Reading a Nanobody Interface on a Glutaredoxin Domain, One Substitution at a Time

The most distinctive feature of this site is a tyrosine on a helix of the target, a broad aromatic ring with a polar hydroxyl at its tip. It can reward greasy neighbors and hydrogen-bonding ones alike. The target is a glutaredoxin domain-containing protein from Rhodospirillales, and the binder is a nanobody. The structures and the binding outcomes described here were all computed, not measured; they are plausible, but they remain predictions.

Target sequence: MLVELYARKDCVFCGKVRAWFARHQIPYIEHTVSGVDDFARMQERLPGARSIPQVVIDDHLIGGLDTLLRYEGPLLERLKGPTPPLDAAPAASPSS
Starting binder sequence: EVQLVESGGGLVQAGGSLRLSCVASGITIKYHGMAWYRQPPGNERDWVATILGRIPLYADSVKGRFTVSRDNAKNTLYLQMNSLEPEDTATYYCWDDNTDIWGQGTLVTVSS

Here is the predicted structure of the unmutated complex.
């Protein structure tokens, strides 16, 4: 799977996404968005993107930090293959 | 005006199948994260399934039984529900993550 991040250097949420990728050892390609022209180029590729950060997996817009955190367990399971029996972090229970 | 309208709910016996539809109007859902939630009677709303691009994600309780999909030509989100159990009884809601718009819900009742 090819993982990409659209981000800005001075963005707190972008920093949190980078940390999330690093913590879970997910390799990615970063695209810097620094101004109106960069944002417009991102939107030409990803018409659904209305802010940064934005995560892209295999050319599909996934979303930003809220999306990663909302779907962390299921998303990690998908990214690391279809059933790693001894993956690092246990999936969070939905009840907590 | 932007609307999500669910349909396909009804009464079904345990072990049965239903397909829910969520038709979007006033927006194009092709590039949106789209989700199904359900609210059992007297309980909180629970996440069921989400489709991010072409990547489906499922709650543990529905994995292997439910399939979320999207038909971009019809601007419609689907939930195929197989091997239904009485605990699947709920009002099912369609949600667009990008716009934070909810549908009105469609009731699914699974009898034993």
């Amino acid at each position: 799977m090819l993982v990409e991040l659209y981000a800005r250097k001075d963005c707190v949420f972008c920093g949190k996404v980078r940390a999330w990728f690093a913590r879970h050892q997910i390799p990615y390609i970063e695209h810097t968005v620094s101004g109106v022209d960069d944002f417009a180029r991102m939107q030409e590729r990803l018409p659904g993107a209305r802010s940064i950060p934005q995560v892209v997996i295999d050319d599909h817009l996934i979303g930003g930090l809220d999306t990663l955190l909302r779907y962390e367990g299921p998303l990690l399971e998908r990214l690391k293959g279809p059933t790693p029996p001894l993956d690092a972090a246990p999936a969070a229970s939905p009840s907590s | 005006e932007v609307q999500l309208v669910e349909s396909g709910g009804g009464l079904v016996q345990a072990g049965g199948s239903l397909r829910l539809s969520c038709v979007a109007s006033g927006i194009t859902i092709k590039y949106h994260g789209m989700a199904w939630y359900r609210q059992p009677p007297g309980n909180e709303r629970d996440w069921v399934a989400t489709i991010l691009g072409r990547i489906p994600l499922y709650a543990d309780s529905v994995k292997g039984r439910f399939t979320v999909s999207r038909d971009n030509a019809k601007n419609t989100l689907y939930l195929q529900m197989n091997s239904l159990e009485p605990e699947d009884t709920a009002t099912y809601y369609c949600w667009d993550d990008n716009t934070d718009i909810w549908g009105q819900g469609t009731l699914v009742t699974v009898s034993s």

Residues are numbered sequentially along each chain, not by an antibody scheme. The tyrosine is target Y71. In the starting design, binder W47, T50, L52 and L57 all touched it, and T50 also hydrogen-bonded to it. Around it lay the target's helix residues R70, P74, L75, E77 and R78 and its strand residues I57, H60 and I62. Binder I55 sat against I57 and R78, R54 against H60, and W95 against R70. D97 formed a salt bridge with R70, and K63 formed one with E77. This design was the first reference; a variant replaced it only when predicted to bind better.

1. I55T and D97F were made together. The pair was likely, relative to the reference, strongly detrimental to binding the target. I55 had packed on target I57 and R78 from CDR2, and D97 had paired with R70 from CDR3. The model could place neither new side chain reliably. F97 could not have kept the salt bridge, since phenylalanine has no charge, but the pair does not show which substitution did the harm. The reference stayed.

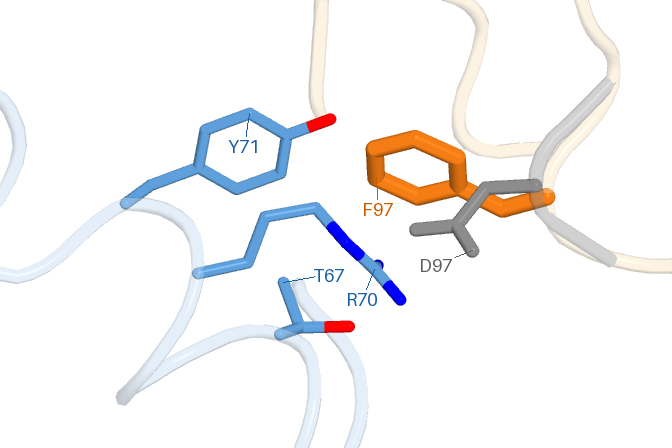
Close-up of D97F, laid onto the earlier design's pose, with the old side chain gray, the new one orange and target residues T67, R70 and Y71 blue. Throughout, dashed lines are the polar contacts of just the one model drawn; the discussion ignores those that don't recur across predictions.

2. I55D was made alone. The interaction made by this variant was predicted to lose much of its strength against the reference. Isoleucine had offered a greasy surface to I57 and the side chain of R78; the position of D55 was uncertain in the model. A likely reason is that a charged carboxylate is costly to bury beside I57, even with an arginine nearby. The reference stayed.

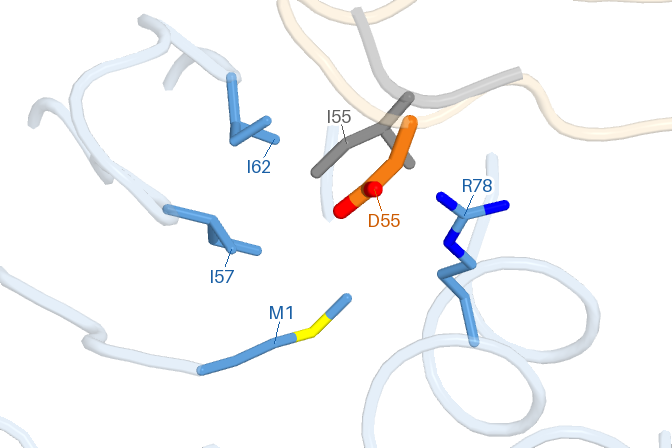
Close-up of I55D, laid onto the earlier design's pose, with target residues M1, I57, I62 and R78.

3. R54D reversed the charge at a CDR2 position facing target H60. It was predicted to have essentially no effect on binding. Arginine had rested against H60, and aspartate still did. That two opposite charges performed alike suggests that charge mattered little here. The reference stayed.

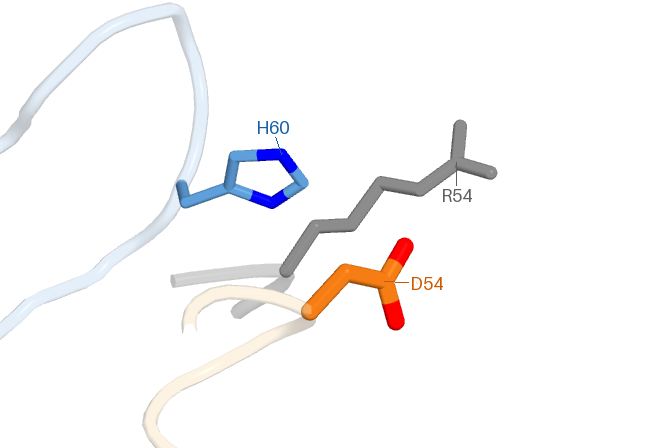
Close-up of R54D, with target residue H60.

4. R54A trimmed the same side chain to a methyl group. Binder with R54A: predicted to be a stronger hit than the reference. A54 still touched H60 and now hydrogen-bonded to it through its own backbone. The pose shifted, bringing binder Y31 against G48 and I55 against H60. A small side chain may have let the loop settle closer to the target. This variant became the reference.

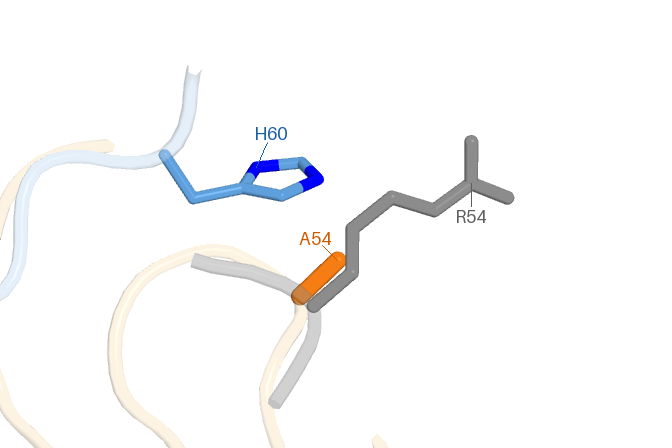
Close-up of R54A, with target residue H60.

5. A54P kept the side chain small but made the backbone rigid. Carrying it, the binder was predicted to be impaired in binding in relation to the reference. P54 still touched H60, but the backbone hydrogen bond was gone. I55 also lost H60, and L57 lost L75. Proline's stiffness probably suited this stretch of loop poorly. The reference stayed.

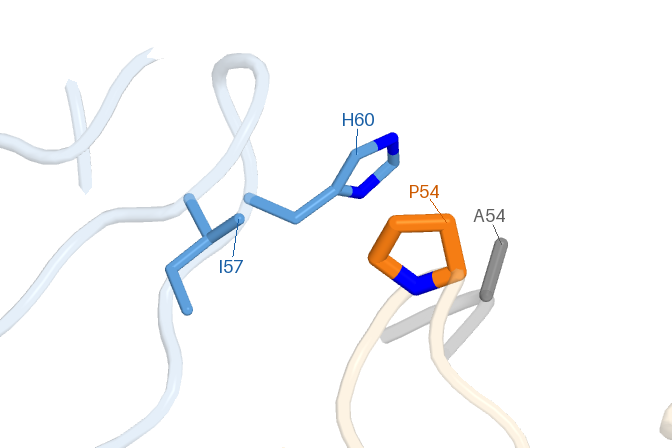
Close-up of A54P, with the old binder laid onto the new pose and target residues I57 and H60.

6. P56D and D97Q were made together. Affinity for the target after this pair: predicted to be reduced. Locally, both looked useful. P56 had made little contact with R78, whereas D56 formed a salt bridge with it; Q97 gave up the salt bridge with R70 but hydrogen-bonded to T67 and to the backbone of I62. Elsewhere, I55 gained M1 but lost H60, Y31 lost G48 and L57 lost L75. Those losses may have outweighed the gains, though the contacts do not settle it. The reference stayed.

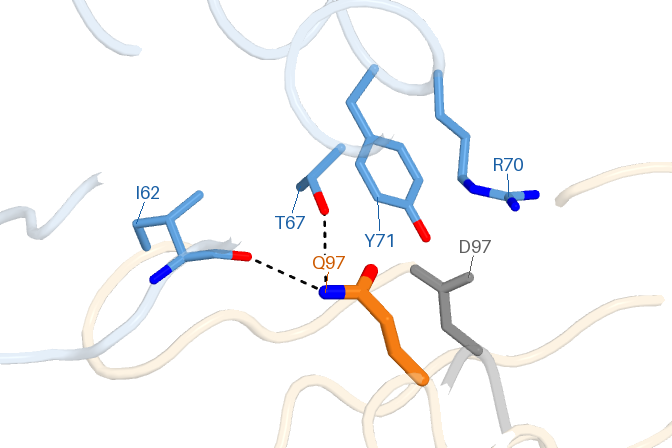
Close-up of D97Q, with target residues I62, T67, R70 and Y71.

7. D97Q returned, this time with D100N. The pair was likely, relative to the reference, beneficial for binding the target. Q97 exchanged the salt bridge with R70 for hydrogen bonds to T67 and Y71. Residue 100 had no steady target contact before or after. A neutral amide may suit the polar groups of T67 and Y71 better than a carboxylate, but D100N was never tested apart, so the credit is shared. This variant became the reference.

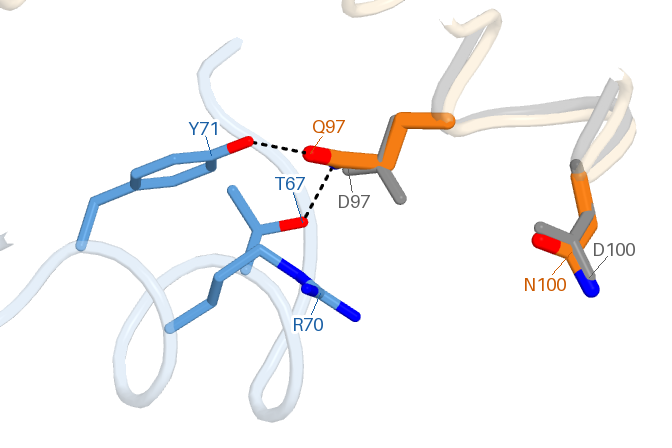
Close-up of D97Q and D100N, with target residues T67, R70 and Y71.

8. G33N and A54P were made together. The interaction made by this variant was predicted to lose strength against the reference. G33, in CDR1, had made no steady contact; N33 hydrogen-bonded to the backbone of target I62. P54 again lacked the backbone hydrogen bond to H60. Y31 let go of P47 and G48, and I55 let go of H60. Proline was also unfavorable alone at this position, so it is the likelier culprit, though not proven here. The reference stayed.

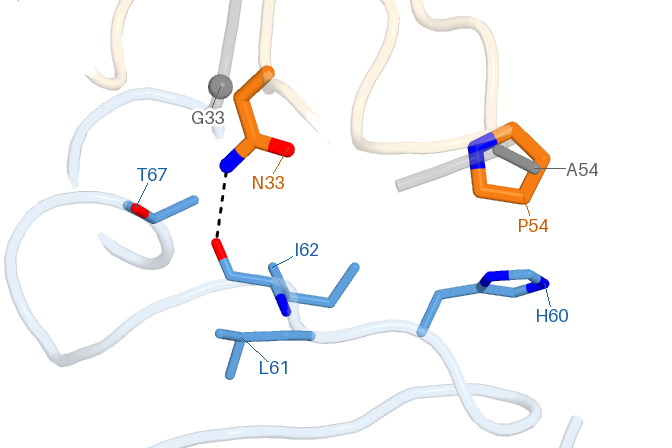
Close-up of A54P and G33N, with target residues H60, L61, I62 and T67.

9. G33N and P56D were made together. The pair was predicted to improve binding. N33 hydrogen-bonded to H60 and to the backbone of I62. D56 formed a salt bridge with R78 and a backbone hydrogen bond to it. The pose shifted: G53 gained a backbone hydrogen bond to H60 and I55 gained M1, while Y31 lost P47 and G48, and L52 lost T67. Opposite charges at D56 and R78 plausibly helped, but neither substitution was isolated. This variant became the reference.

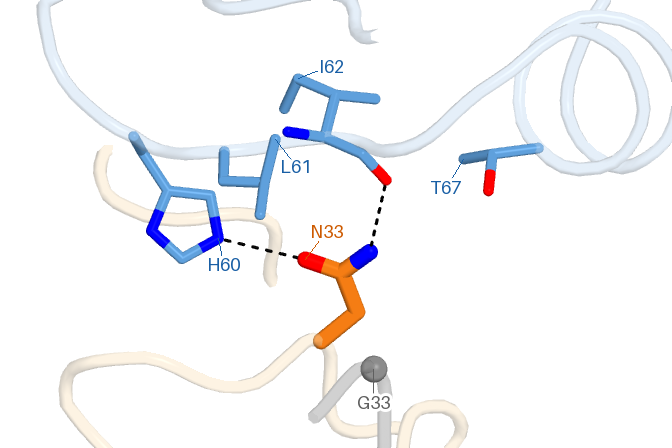
Close-up of G33N, with target residues H60, L61, I62 and T67.

10. H32S and T50A were made together. Binder with this pair: predicted to be a hit comparable to the reference. S32, like H32, made only slight contact with H60. A50 still touched Y71 but lost the hydrogen bond to it, as did Q97. In exchange, N33 hydrogen-bonded to the backbone of L61 and Q97 to that of I62. The new bonds may have offset the lost ones. The reference stayed.

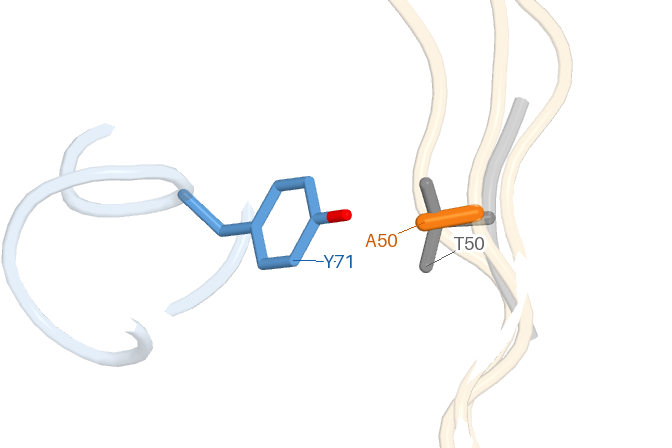
Close-up of T50A, with target residue Y71.

11. A35I and G53H were made together. Carrying them, the binder was predicted to be severely impaired in binding in relation to the reference. H53 gained much: contact with M1, I57 and H60 and a hydrogen bond to D58. G53's backbone hydrogen bond to H60 was lost, however, and in the shifted pose W47 left Y71 and P74, and L52 left I62. The bulk of histidine may have pushed the binder off its greasy footing, though A35I came with it. The reference stayed.

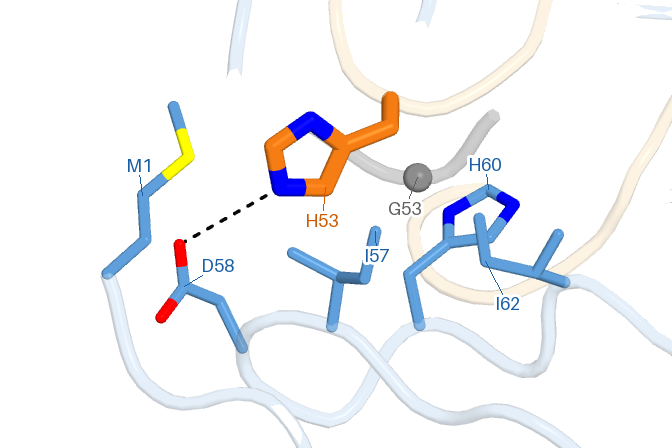
Close-up of G53H, with target residues M1, I57, D58, H60 and I62.

12. T50S and L52P were made together. Affinity for the target after this pair: predicted to be sharply reduced. T50 had bonded to Y71, and L52 had packed on I62 and Y71; neither replacement could be placed with confidence. Proline is both smaller than leucine and stiffer, so it probably filled the space against I62 and Y71 poorly. The two effects were not separated. The reference stayed.

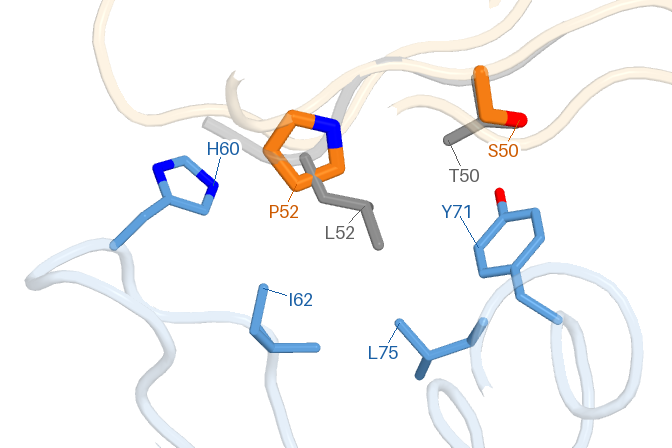
Close-up of L52P and T50S, laid onto the earlier design's pose, with target residues H60, I62, Y71 and L75.

13. I55T was made alone. It was likely, relative to the reference, strongly detrimental to binding the target. T55 kept R78 but lost M1 and I57, and the hydrogen bonds from N33 and G53 to H60 disappeared. New contacts from Y31, L52 and A54 did not compensate. Threonine is smaller and more polar than isoleucine, a likely handicap against M1 and I57. The reference stayed.

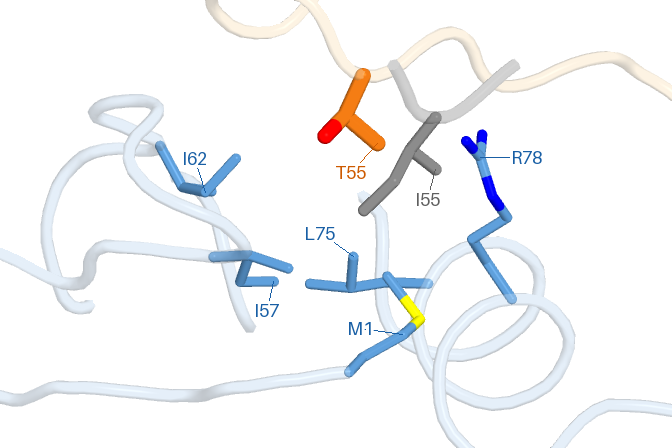
Close-up of I55T, with target residues M1, I57, I62, L75 and R78.

14. T99D placed a negative charge in CDR3. The interaction made by this variant was predicted to keep the strength of the reference. Neither T99 nor D99 had a steady target contact, which probably explains the indifference. The reference stayed.

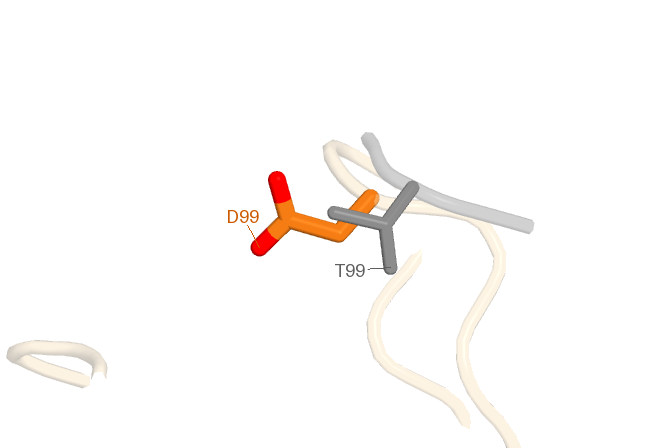
Close-up of T99D, where no target residue is close enough to be drawn.

15. G53S added only a hydroxymethyl group. It was predicted to weaken binding greatly. The backbone hydrogen bond to H60 was lost, leaving S53 in slight contact with H60 and L61. The pose shifted, N33 lost its bond to H60, I55 lost M1 and R78, and binder D60 came near the like-charged E77. Even a small side chain may have been too much at this point in the loop. The reference stayed.

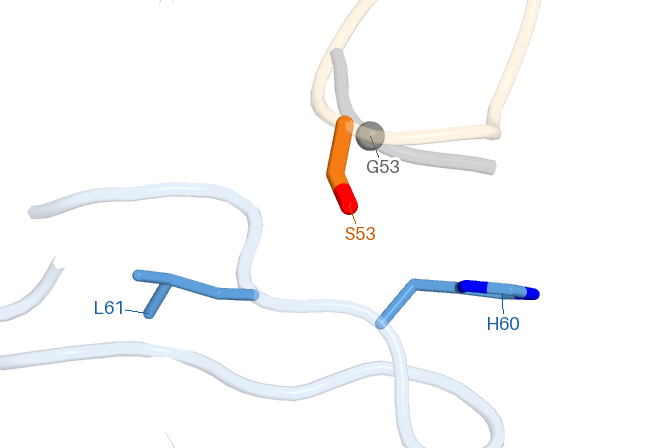
Close-up of G53S, with the old binder laid onto the new pose and target residues H60 and L61.

16. K30R and D56P were made together. Binder with this pair: predicted to be a weaker hit than the reference. K30 had only grazed H60, and R30 had no steady contact. P56 kept the backbone hydrogen bond to R78 but, being uncharged, lost the salt bridge. That loss is the plainer explanation, although K30R was not tested separately. The reference stayed.

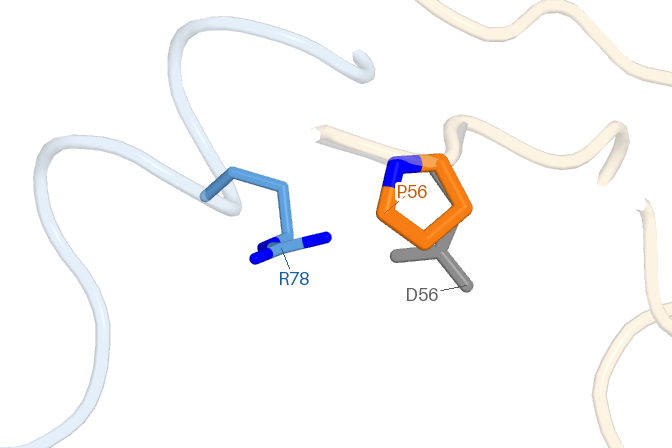
Close-up of D56P, with target residue R78.

17. L52R and W95R were made together. Carrying them, the binder was predicted to be severely impaired in binding in relation to the reference. L52 had packed on I62 and Y71, and W95 on R70; neither arginine could be placed reliably. Arginine is a poor match for a greasy patch, and a second one near R70 would invite repulsion. Which mattered more is unknown. The reference stayed.

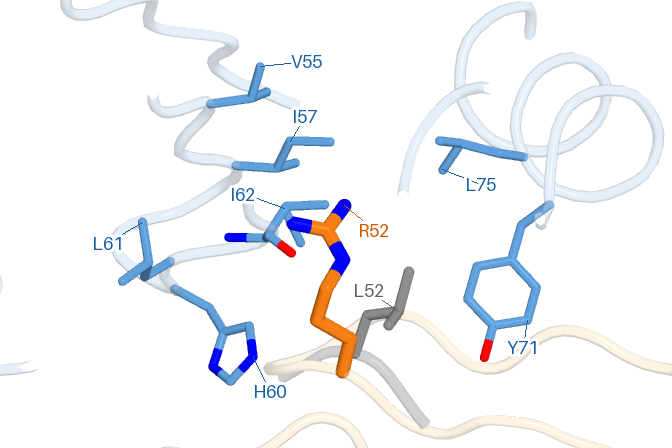
Close-up of L52R, laid onto the earlier design's pose, with target residues V55, I57, H60, L61, I62, Y71 and L75.

18. I55L and L57M were both conservative, exchanging one greasy side chain for another. Affinity for the target after this pair: predicted to be reduced. L55 kept M1, I57 and R78. M57 kept Y71, P74 and L75 but lost R78. The difference in shape may have mattered, but the contacts explain the result only partly. The reference stayed.

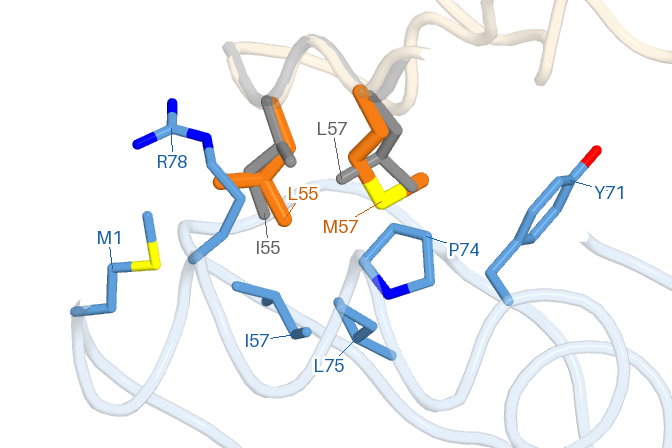
Close-up of I55L and L57M, with the old binder laid onto the new pose and target residues M1, I57, Y71, P74, L75 and R78.

The best design overall was therefore the variant from paragraph 9, carrying G33N, R54A, P56D, D97Q and D100N. It was predicted to bind far better than the starting design.

Best binder sequence: EVQLVESGGGLVQAGGSLRLSCVASGITIKYHNMAWYRQPPGNERDWVATILGAIDLYADSVKGRFTVSRDNAKNTLYLQMNSLEPEDTATYYCWDQNTNIWGQGTLVTVSS

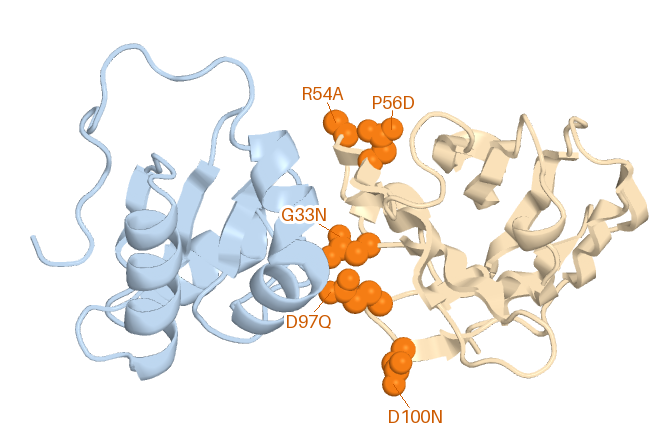
The whole final complex, with the target pale blue, the binder pale orange and the side chains that differ from the start shown as orange spheres.

What this target wants from a binder, as far as the predictions show, is a greasy core with well-placed polar contacts around it. Position 55 favors isoleucine, against M1, I57 and R78: threonine and aspartate each failed badly alone, and leucine did worse alongside L57M. Position 52 appears to want leucine against I62 and Y71, since proline and arginine both fared badly, though always with a partner change. W47 and L57 extend this surface over Y71 and P74.

In the loop facing H60, small residues are favored. Position 53 is best left as glycine; serine alone was costly, and histidine was too in a pair. Position 54 favors alanine over arginine, aspartate or proline.

Around the rim, aspartate at 56 can pair with R78, and asparagine at 33 can reach H60 and the backbone of I62. Both helped together, yet each also appeared in a pair that did worse, so their value seems to depend on context. The same holds for glutamine at 97, near T67 and Y71. The hydrogen bond from T50 to Y71 looks dispensable, at least when H32S accompanies its loss. K63, opposite E77, was never varied, and W95, beside R70, changed only in a pair that failed.

The predictions advise against putting charge into the greasy core, stiffening position 54 with proline, or adding bulk at 53. They also warn against counting contacts alone: several variants gained local bonds and were still predicted to bind worse, often as contacts elsewhere slipped.